Reading the interface of a minibinder, substitution by substitution

Our target is a Roadblock/LAMTOR2 domain-containing protein from Micromonospora, and our binder is a helical miniprotein of 94 residues. Every structure here is computed, and every verdict on binding comes from a prediction rather than a measurement.

Target sequence: MVAPDTLAGRPKITDPELQRASDEIVQGIQAEVENETSAVGAFYGDRAAQELIMVAGVSGMIADPKAELDEAIQGLAKEIVVSNMAAVEPGPLGGEASCGDGQTEEVPLGICVWADRGSVGMFVMYFSSRADAEAEFVTIRGQIEKRD

Starting design: SEEAYNEDYDEMMAILEELERELEEAGDDEDAREFRAFIRRLRRRVERARENRVSARTIIRIFFFFFAVFYIRSDNGDLARALLRRFFRFLRRR

This is the structural model for those sequences.
Amino acid sequence: MVAPDTLAGRPKITDPELQRASDEIVQGIQAEVENETSAVGAFYGDRAAQELIMVAGVSGMIADPKAELDEAIQGLAKEIVVSNMAAVEPGPLGGEASCGDGQTEEVPLGICVWADRGSVGMFVMYFSSRADAEAEFVTIRGQIEKRD
Amino acid sequence: SEEAYNEDYDEMMAILEELERELEEAGDDEDAREFRAFIRRLRRRVERARENRVSARTIIRIFFFFFAVFYIRSDNGDLARALLRRFFRFLRRR
Repeated sequence: MVAPDTLAGRPKITDPELQRASDEIVQGIQAEVENETSAVGAFYGDRAAQELIMVAGVSGMIADPKAELDEAIQGLAKEIVVSNMAAVEPGPLGGEASCGDGQTEEVPLGICVWADRGSVGMFVMYFSSRADAEAEFVTIRGQIEKRD
Repeated sequence: SEEAYNEDYDEMMAILEELERELEEAGDDEDAREFRAFIRRLRRRVERARENRVSARTIIRIFFFFFAVFYIRSDNGDLARALLRRFFRFLRRR
């Protein structure tokens, strides 16, 4: 997994404080994999446009992707409000995926989470909805989950 | 362990108390009031977490999810960044 400089046309936010915030969020996922091979966490967006996406992902060995997806959703729900999570087409990378709505401190969120045998990942679109997240899911996942 | 959990709670409360004191000294502009209100809600969550045995690290992640909103919306980003540096300093010891 990689954290590109641009994600779906959005620049990476390089402020050290947000890098630390994404690192803390990634730690919640790192316990979900065995033999971790990579971990990514970053924020993308434009402060002036109030556009913000948080991405987090860990690669490693995952015995049961569907169980891992369910655990990742349950873990996220302890940290933010999560609702209307439902399965979506995982795209060409395969595995299991779900998207839904969320909320943190009165801000609406669009959420997608995915898992396969080699990785688990998520992104959270701030000021957005499930529909917004679903629309970009395959593109965003494809830019994070490089299989080299 | 029970000892590690209590240490995480105590450190979190100490950080939040220090931040509240500094925000009281920072004055009464809109961003400072908003950040103080967030810190008070987070303190209440830490207290409930101790009572309900919710992990202190979960509360730290809740803070970071909200901080991104505050960072994007705040006109006083320097204040928010300065306060977070103190919070991160405590986290490094873990």

The binder lays its third helix across the target. Its Phe64 rests against a target helix at Ala21 and Glu24, while Phe65, Ala68, Val69 and Ile72 reach largely hydrophobic residues, including the target's Ile25, Phe43, Leu52 and Tyr126. The binder's second helix meets target Glu105, and its fourth runs past target Glu17 and Arg20. Each variant is compared with the parent sequence, meaning the best design up to that point.

The binder's Phe65 nestles among target Ile25, Met54, Leu76, Glu79 and Ile80, and its backbone hydrogen-bonds to Tyr126. Before we order F65P, does the model expect it to hurt binding?

Result: Yes, predicted binding suffers, and the binder can no longer be placed with confidence. Proline probably fills little of the pocket, and, lacking an amide hydrogen, tends to disrupt a helix.

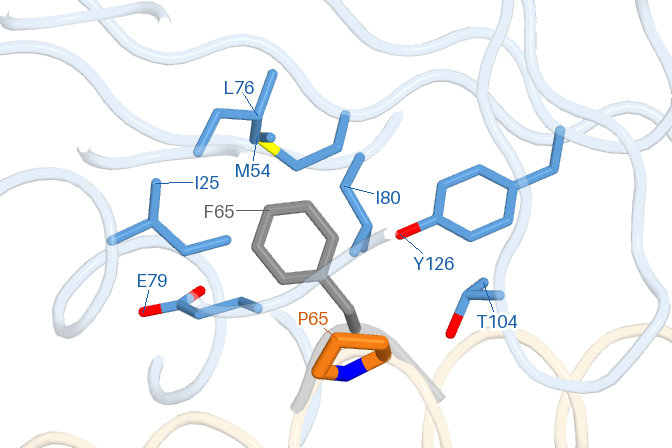
F65P beside target Ile25, Met54, Leu76, Glu79, Ile80 and Tyr126, with the old side chain gray, the new one orange and the target's residues blue. Here and below, any dashes link polar atoms that lie close in one sampled model; the discussion ignores those that don't recur across predictions.

On the binder's fourth helix, Arg92 lies close to another positive charge, target Arg20. If the R92E variant were built, would it be expected to beat the parent sequence?

Result: Most likely, yes. Glu92 only grazes Arg20, so the gain probably owes more to relieved repulsion than to a new bond. The binder's Arg61 also gains a salt bridge with target Glu24. R92E is carried forward.

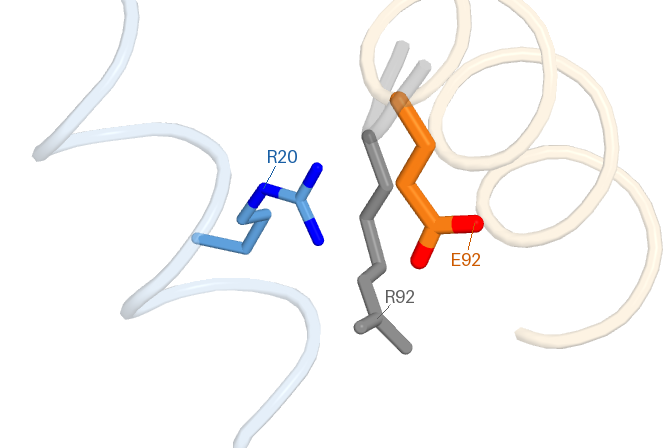
R92E with target Arg20.

One turn back, the binder's Phe88 leans on target Glu17 and Arg20. Does F88N improve predicted binding?

Result: Yes. Asn88 just brushes Arg20, while the binder's Arg45 gains a hydrogen bond to the backbone of target Lys78 and Arg61 loses its new salt bridge. A small polar side chain may suit this charged rim better than a large ring. F88N joins R92E in the parent sequence.

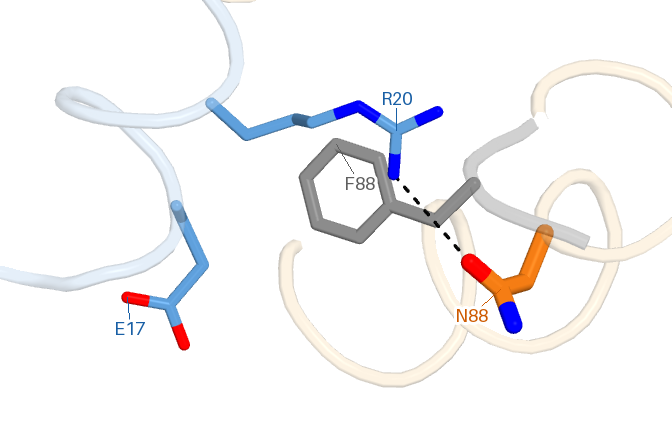
F88N with target Glu17 and Arg20.

Over on the second helix, the binder's Phe38 now makes only glancing contact with target Glu105. May I ask whether F38R is bad news for predicted binding?

Result: Yes, it is bad news. Arg38 hydrogen-bonds to the backbone of Glu105, but the binder's Arg41 loses its salt bridge to that residue. The new arginine may be displacing a neighbor that was better placed.

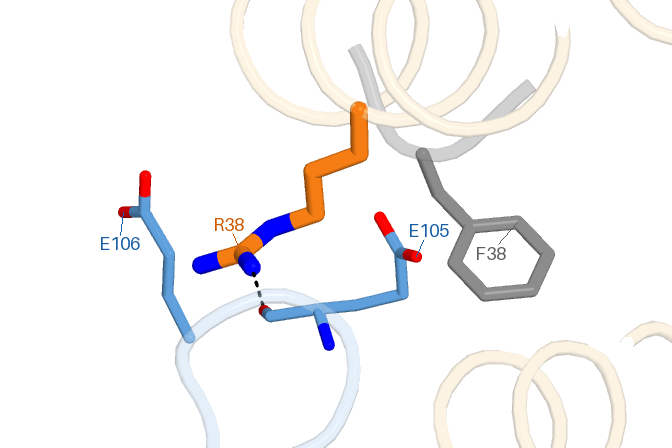
F38R with target Glu105 and Glu106, the old binder laid onto the new pose.

Return to the binder's Phe65, in its pocket between target Ile25, Met54, Leu76, Glu79 and Ile80. Before F65V goes on the order sheet, is it predicted to hurt binding?

Result: Yes, severely, and again the model finds no placement it trusts. Valine is hydrophobic but short, and its branching is awkward in a helix. Together with proline, it suggests that this pocket needs a large side chain on a well-formed helix.

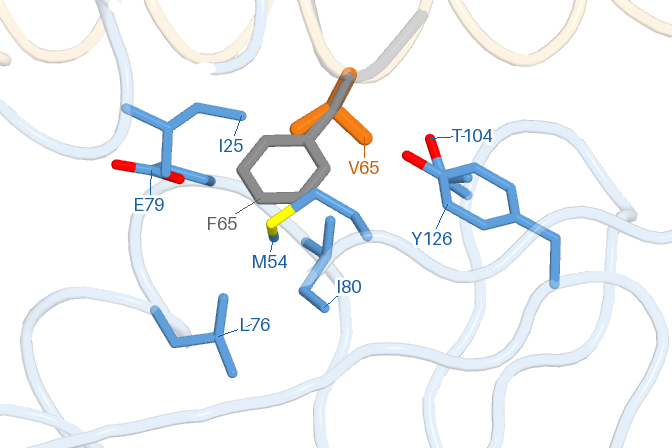
F65V with target Ile25, Met54, Leu76, Glu79, Ile80, Thr104 and Tyr126.

The binder's Ile60 rests against target Glu24. Would an I60F variant be expected to outdo the parent sequence?

Result: Probably not; it is predicted to fall far short. Phe60 keeps no lasting hold on the target, and the binder's Arg61 and Phe64 lose touch with target Gly28 and Arg20, respectively. The ring may fit poorly here and unsettle its neighbors.

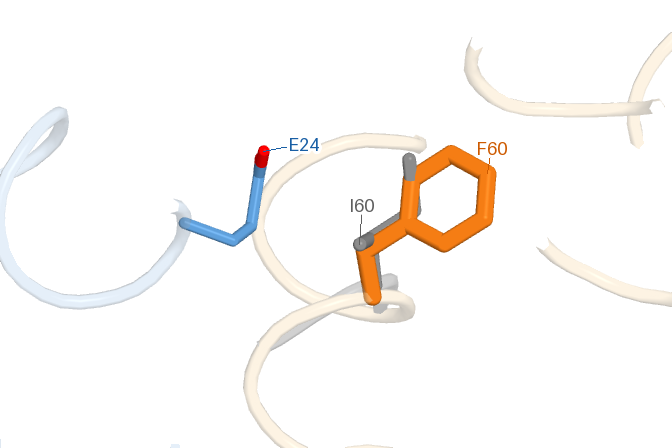
I60F with target Glu24.

The binder's Val69 sits against target Glu105, Val107 and Tyr126. Does V69D improve binding in the model?

Result: No, it makes predicted binding worse. Asp69 hydrogen-bonds to target Thr104 and the backbone of Glu106 and Val107, but leaves Tyr126. Those bonds probably cannot repay the cost of taking a charge out of water beside a hydrophobic, partly acidic surface.

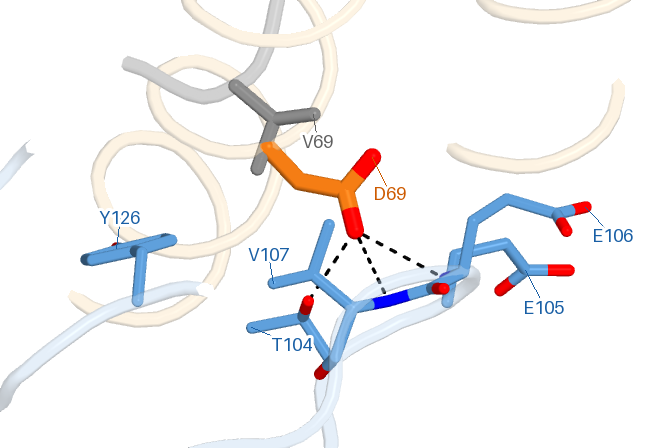
V69D with target Thr104, Glu105, Glu106, Val107 and Tyr126.

The binder's Tyr71 hydrogen-bonds to target Asp15 and Arg47, and also lies against Glu17 and Leu18. Should we expect Y71L to be bad news for binding?

Result: Yes, predicted binding weakens. Leu71 still touches Glu17 and Leu18 and keeps a backbone hydrogen bond to Arg47, but Asp15 is lost. The site seems to reward both the reach of the ring and the hydroxyl at its tip.

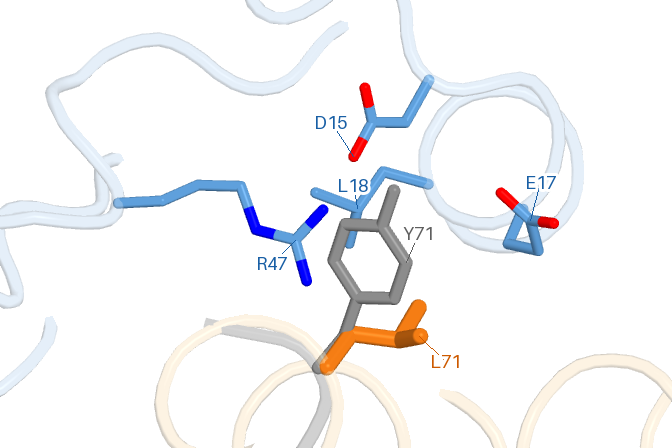
Y71L with target Asp15, Glu17, Leu18 and Arg47.

Consider the binder's Ile60 again, lying against target Glu24. Before we order its isomer, tell me: is I60L expected to hurt binding?

Result: Yes, predicted binding suffers. Like phenylalanine, leucine fails to keep a steady contact with the target. Since leucine matches isoleucine in size, the likely lesson is that shape matters here, perhaps the branch close to the backbone.

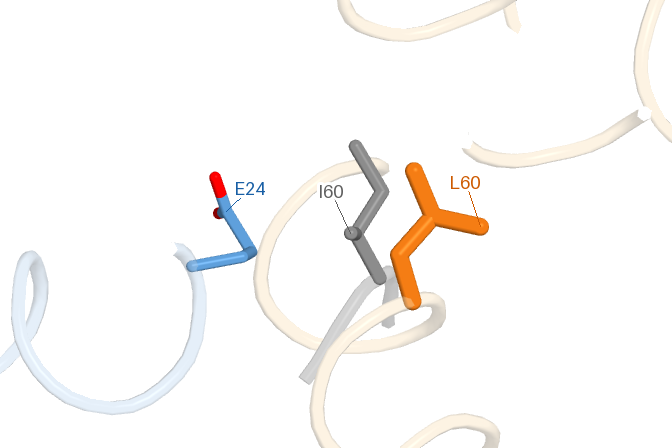
I60L with target Glu24.

On the fourth helix, the binder's Leu91 touches target Arg20. Supposing we built the L91Q variant, would it be predicted to beat the parent sequence?

Result: Probably not; it would fall short. Gln91 keeps Arg20 and adds a hydrogen bond to target Glu24, yet the binder's Phe67 and Ile72 lose contact with target Leu18 and Phe127, respectively. Hydrophobic contact may be worth more than an extra bond at the rim.

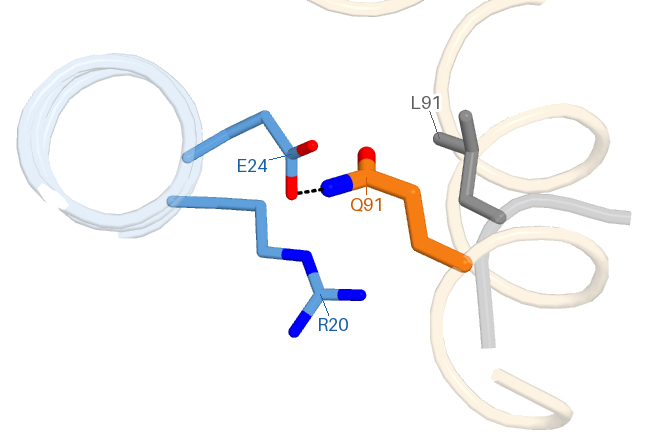
L91Q with target Arg20 and Glu24.

In the parent sequence, the binder's Phe67 covers target Glu17 and Leu18. Does F67L improve predicted binding?

Result: No, it makes it worse. Leu67 has no persistent contact with the target, probably because it is too short to span the gap. The binder's Arg81 also ends up near the like charge of target Arg47.

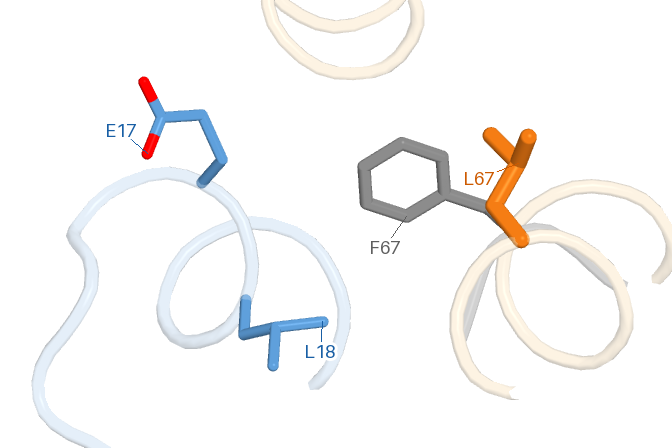
F67L with target Glu17 and Leu18.

The binder's Phe64 lies along target Arg20, Ala21, Glu24 and Ile25. Is the larger ring of F64W bad news for predicted binding?

Result: Yes, it is. Trp64 keeps Arg20, Ala21 and Glu24 but loses Ile25. The bulkier ring probably cannot settle as closely against the target helix.

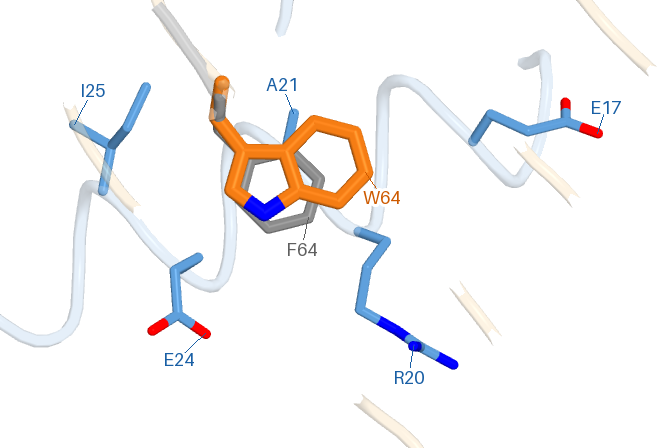
F64W with target Glu17, Arg20, Ala21, Glu24 and Ile25.

F64Y adds only a hydroxyl to that same binder ring, which spans target Arg20 to Ile25. Before we order it, should we expect binding to be hurt?

Result: Yes, the prediction is weaker. Tyr64 holds Ala21 and Glu24 but loses Arg20 and Ile25. Both larger aromatics give up Ile25, which suggests a snug site with little room beyond phenylalanine.

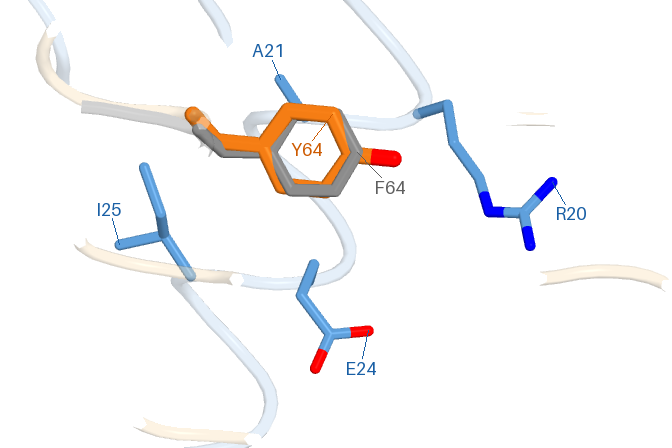
F64Y with target Arg20, Ala21, Glu24 and Ile25.

The binder's Arg45 hydrogen-bonds to the backbone of target Lys78. Would an R45Q variant be expected to bind better than the parent sequence?

Result: Probably not; it is predicted to trail. Gln45 makes no dependable contact with the target. Glutamine can donate hydrogen bonds, but it likely lacks the length, and perhaps the charge, needed here.

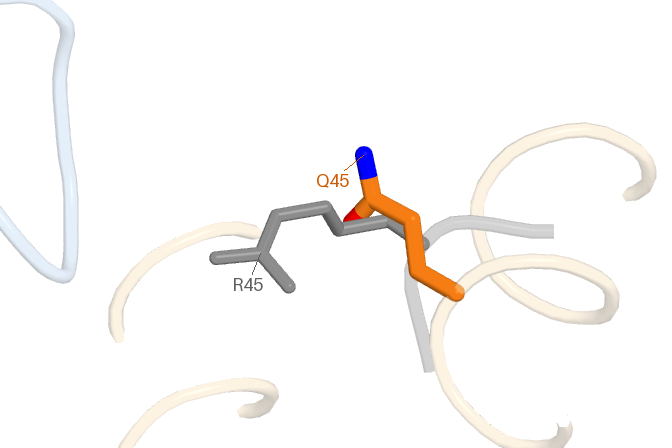
R45Q, with the old binder laid onto the new pose and no target residue near enough to draw.

The binder's Phe66 rests on target Glu105. Does F66M improve predicted binding?

Result: Yes, by a wide margin. Met66 still rests on Glu105. Elsewhere, the binder's Arg45 moves its hydrogen bond to the backbone of target Glu79 and Tyr71 reaches target Ile13, while Arg57 loses a salt bridge with target Glu24. Flexible methionine may fit this loop better than a rigid ring, though the contacts do not explain so large a gain. F66M is carried forward.

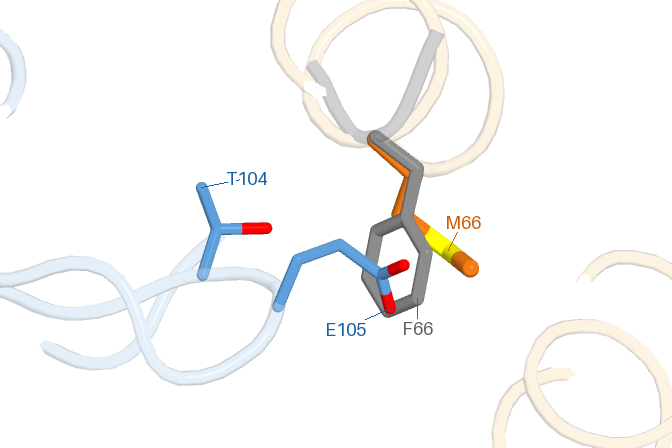
F66M with target Thr104 and Glu105.

In a binder loop, Asn76 only skims target Arg47. May I ask whether N76W is bad news for predicted binding?

Result: Yes, it is bad news. Trp76 finds no stable partner on the target, and the binder's Arg45 and Thr58 lose their contacts with target Glu79 and Lys78, respectively. Asparagine adopts loop conformations that tryptophan disfavors, so the substitution may shift how the helices sit.

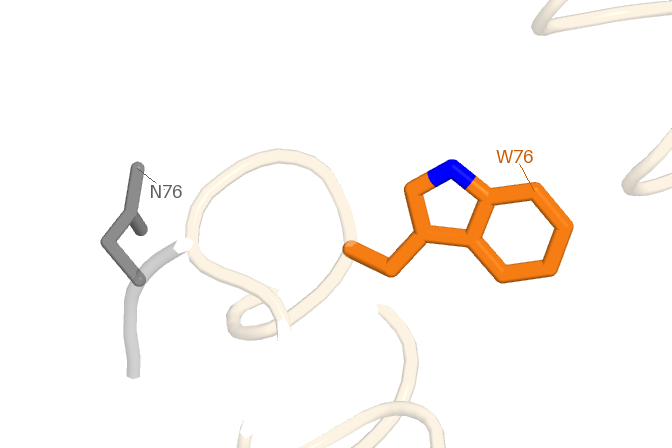
N76W, with the old binder laid onto the new pose and no target residue near enough to draw.

The binder's Arg89, on the fourth helix, has no regular contact with the target. Before R89E goes on the order sheet, is it expected to hurt binding?

Result: Yes, predicted binding suffers badly. Glu89 makes no regular contact either, and the contacts do not explain the drop. Added negative charge might be unwelcome near an acidic target, or might disturb the binder itself. Evidently the outcome of R92E does not transfer to a nearby arginine.

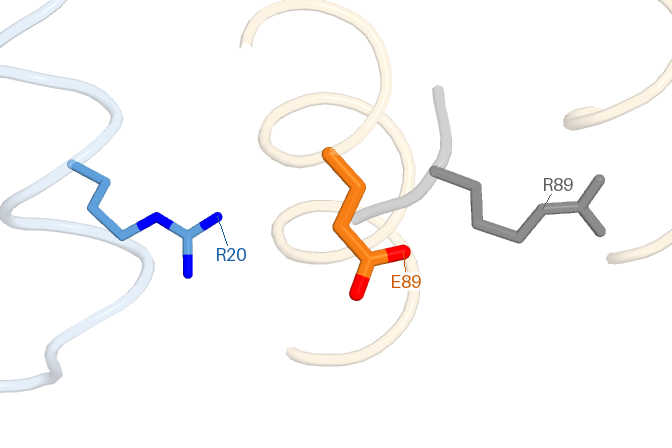
R89E with target Arg20, the old binder laid onto the new pose.

The best design overall carries R92E, F88N and F66M. It is predicted to bind far better than the starting design, with a confidently modelled interface in which the binder's Asn88 now hydrogen-bonds to target Arg20.

Final design: SEEAYNEDYDEMMAILEELERELEEAGDDEDAREFRAFIRRLRRRVERARENRVSARTIIRIFFFMFAVFYIRSDNGDLARALLRRFNRFLERR

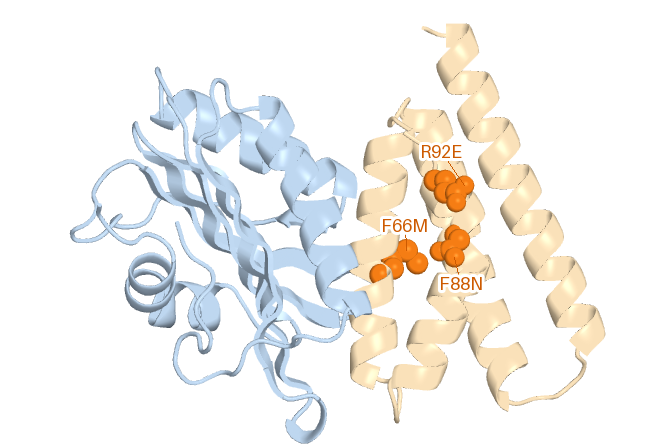
The whole final complex, with the target pale blue, the binder pale orange and the side chains that differ from the start as orange spheres.

What, then, does this target want? The predictions favor a hydrophobic face on the binder's third helix: Phe65 filling the pocket around target Ile25, Met54, Leu76 and Ile80, Phe64 fitted against Ala21 and Ile25, and Val69 against Val107 and Tyr126. Around that core they favor the binder's Ile60, the reach of Phe67, Tyr71 with its hydrogen bond to target Asp15, and methionine over phenylalanine at binder position 66. Binder Ala68 and Ile72 also sit in the interface, but were not varied.

At the rim, the modelled binder uses Arg41, Arg61 and Arg81 to pair with target Glu105, Glu79 and Glu17, and Arg45 to reach the target backbone. Facing target Arg20, the predictions favor a small polar residue at binder position 88, leucine at 91 and glutamate over arginine at 92. They argue against proline or valine at 65, larger rings at 64, aspartate at 69, arginine at 38, tryptophan at 76 and glutamate at 89. An added hydrogen bond is a poor guide on its own, since several variants gain one and are still predicted to bind less well.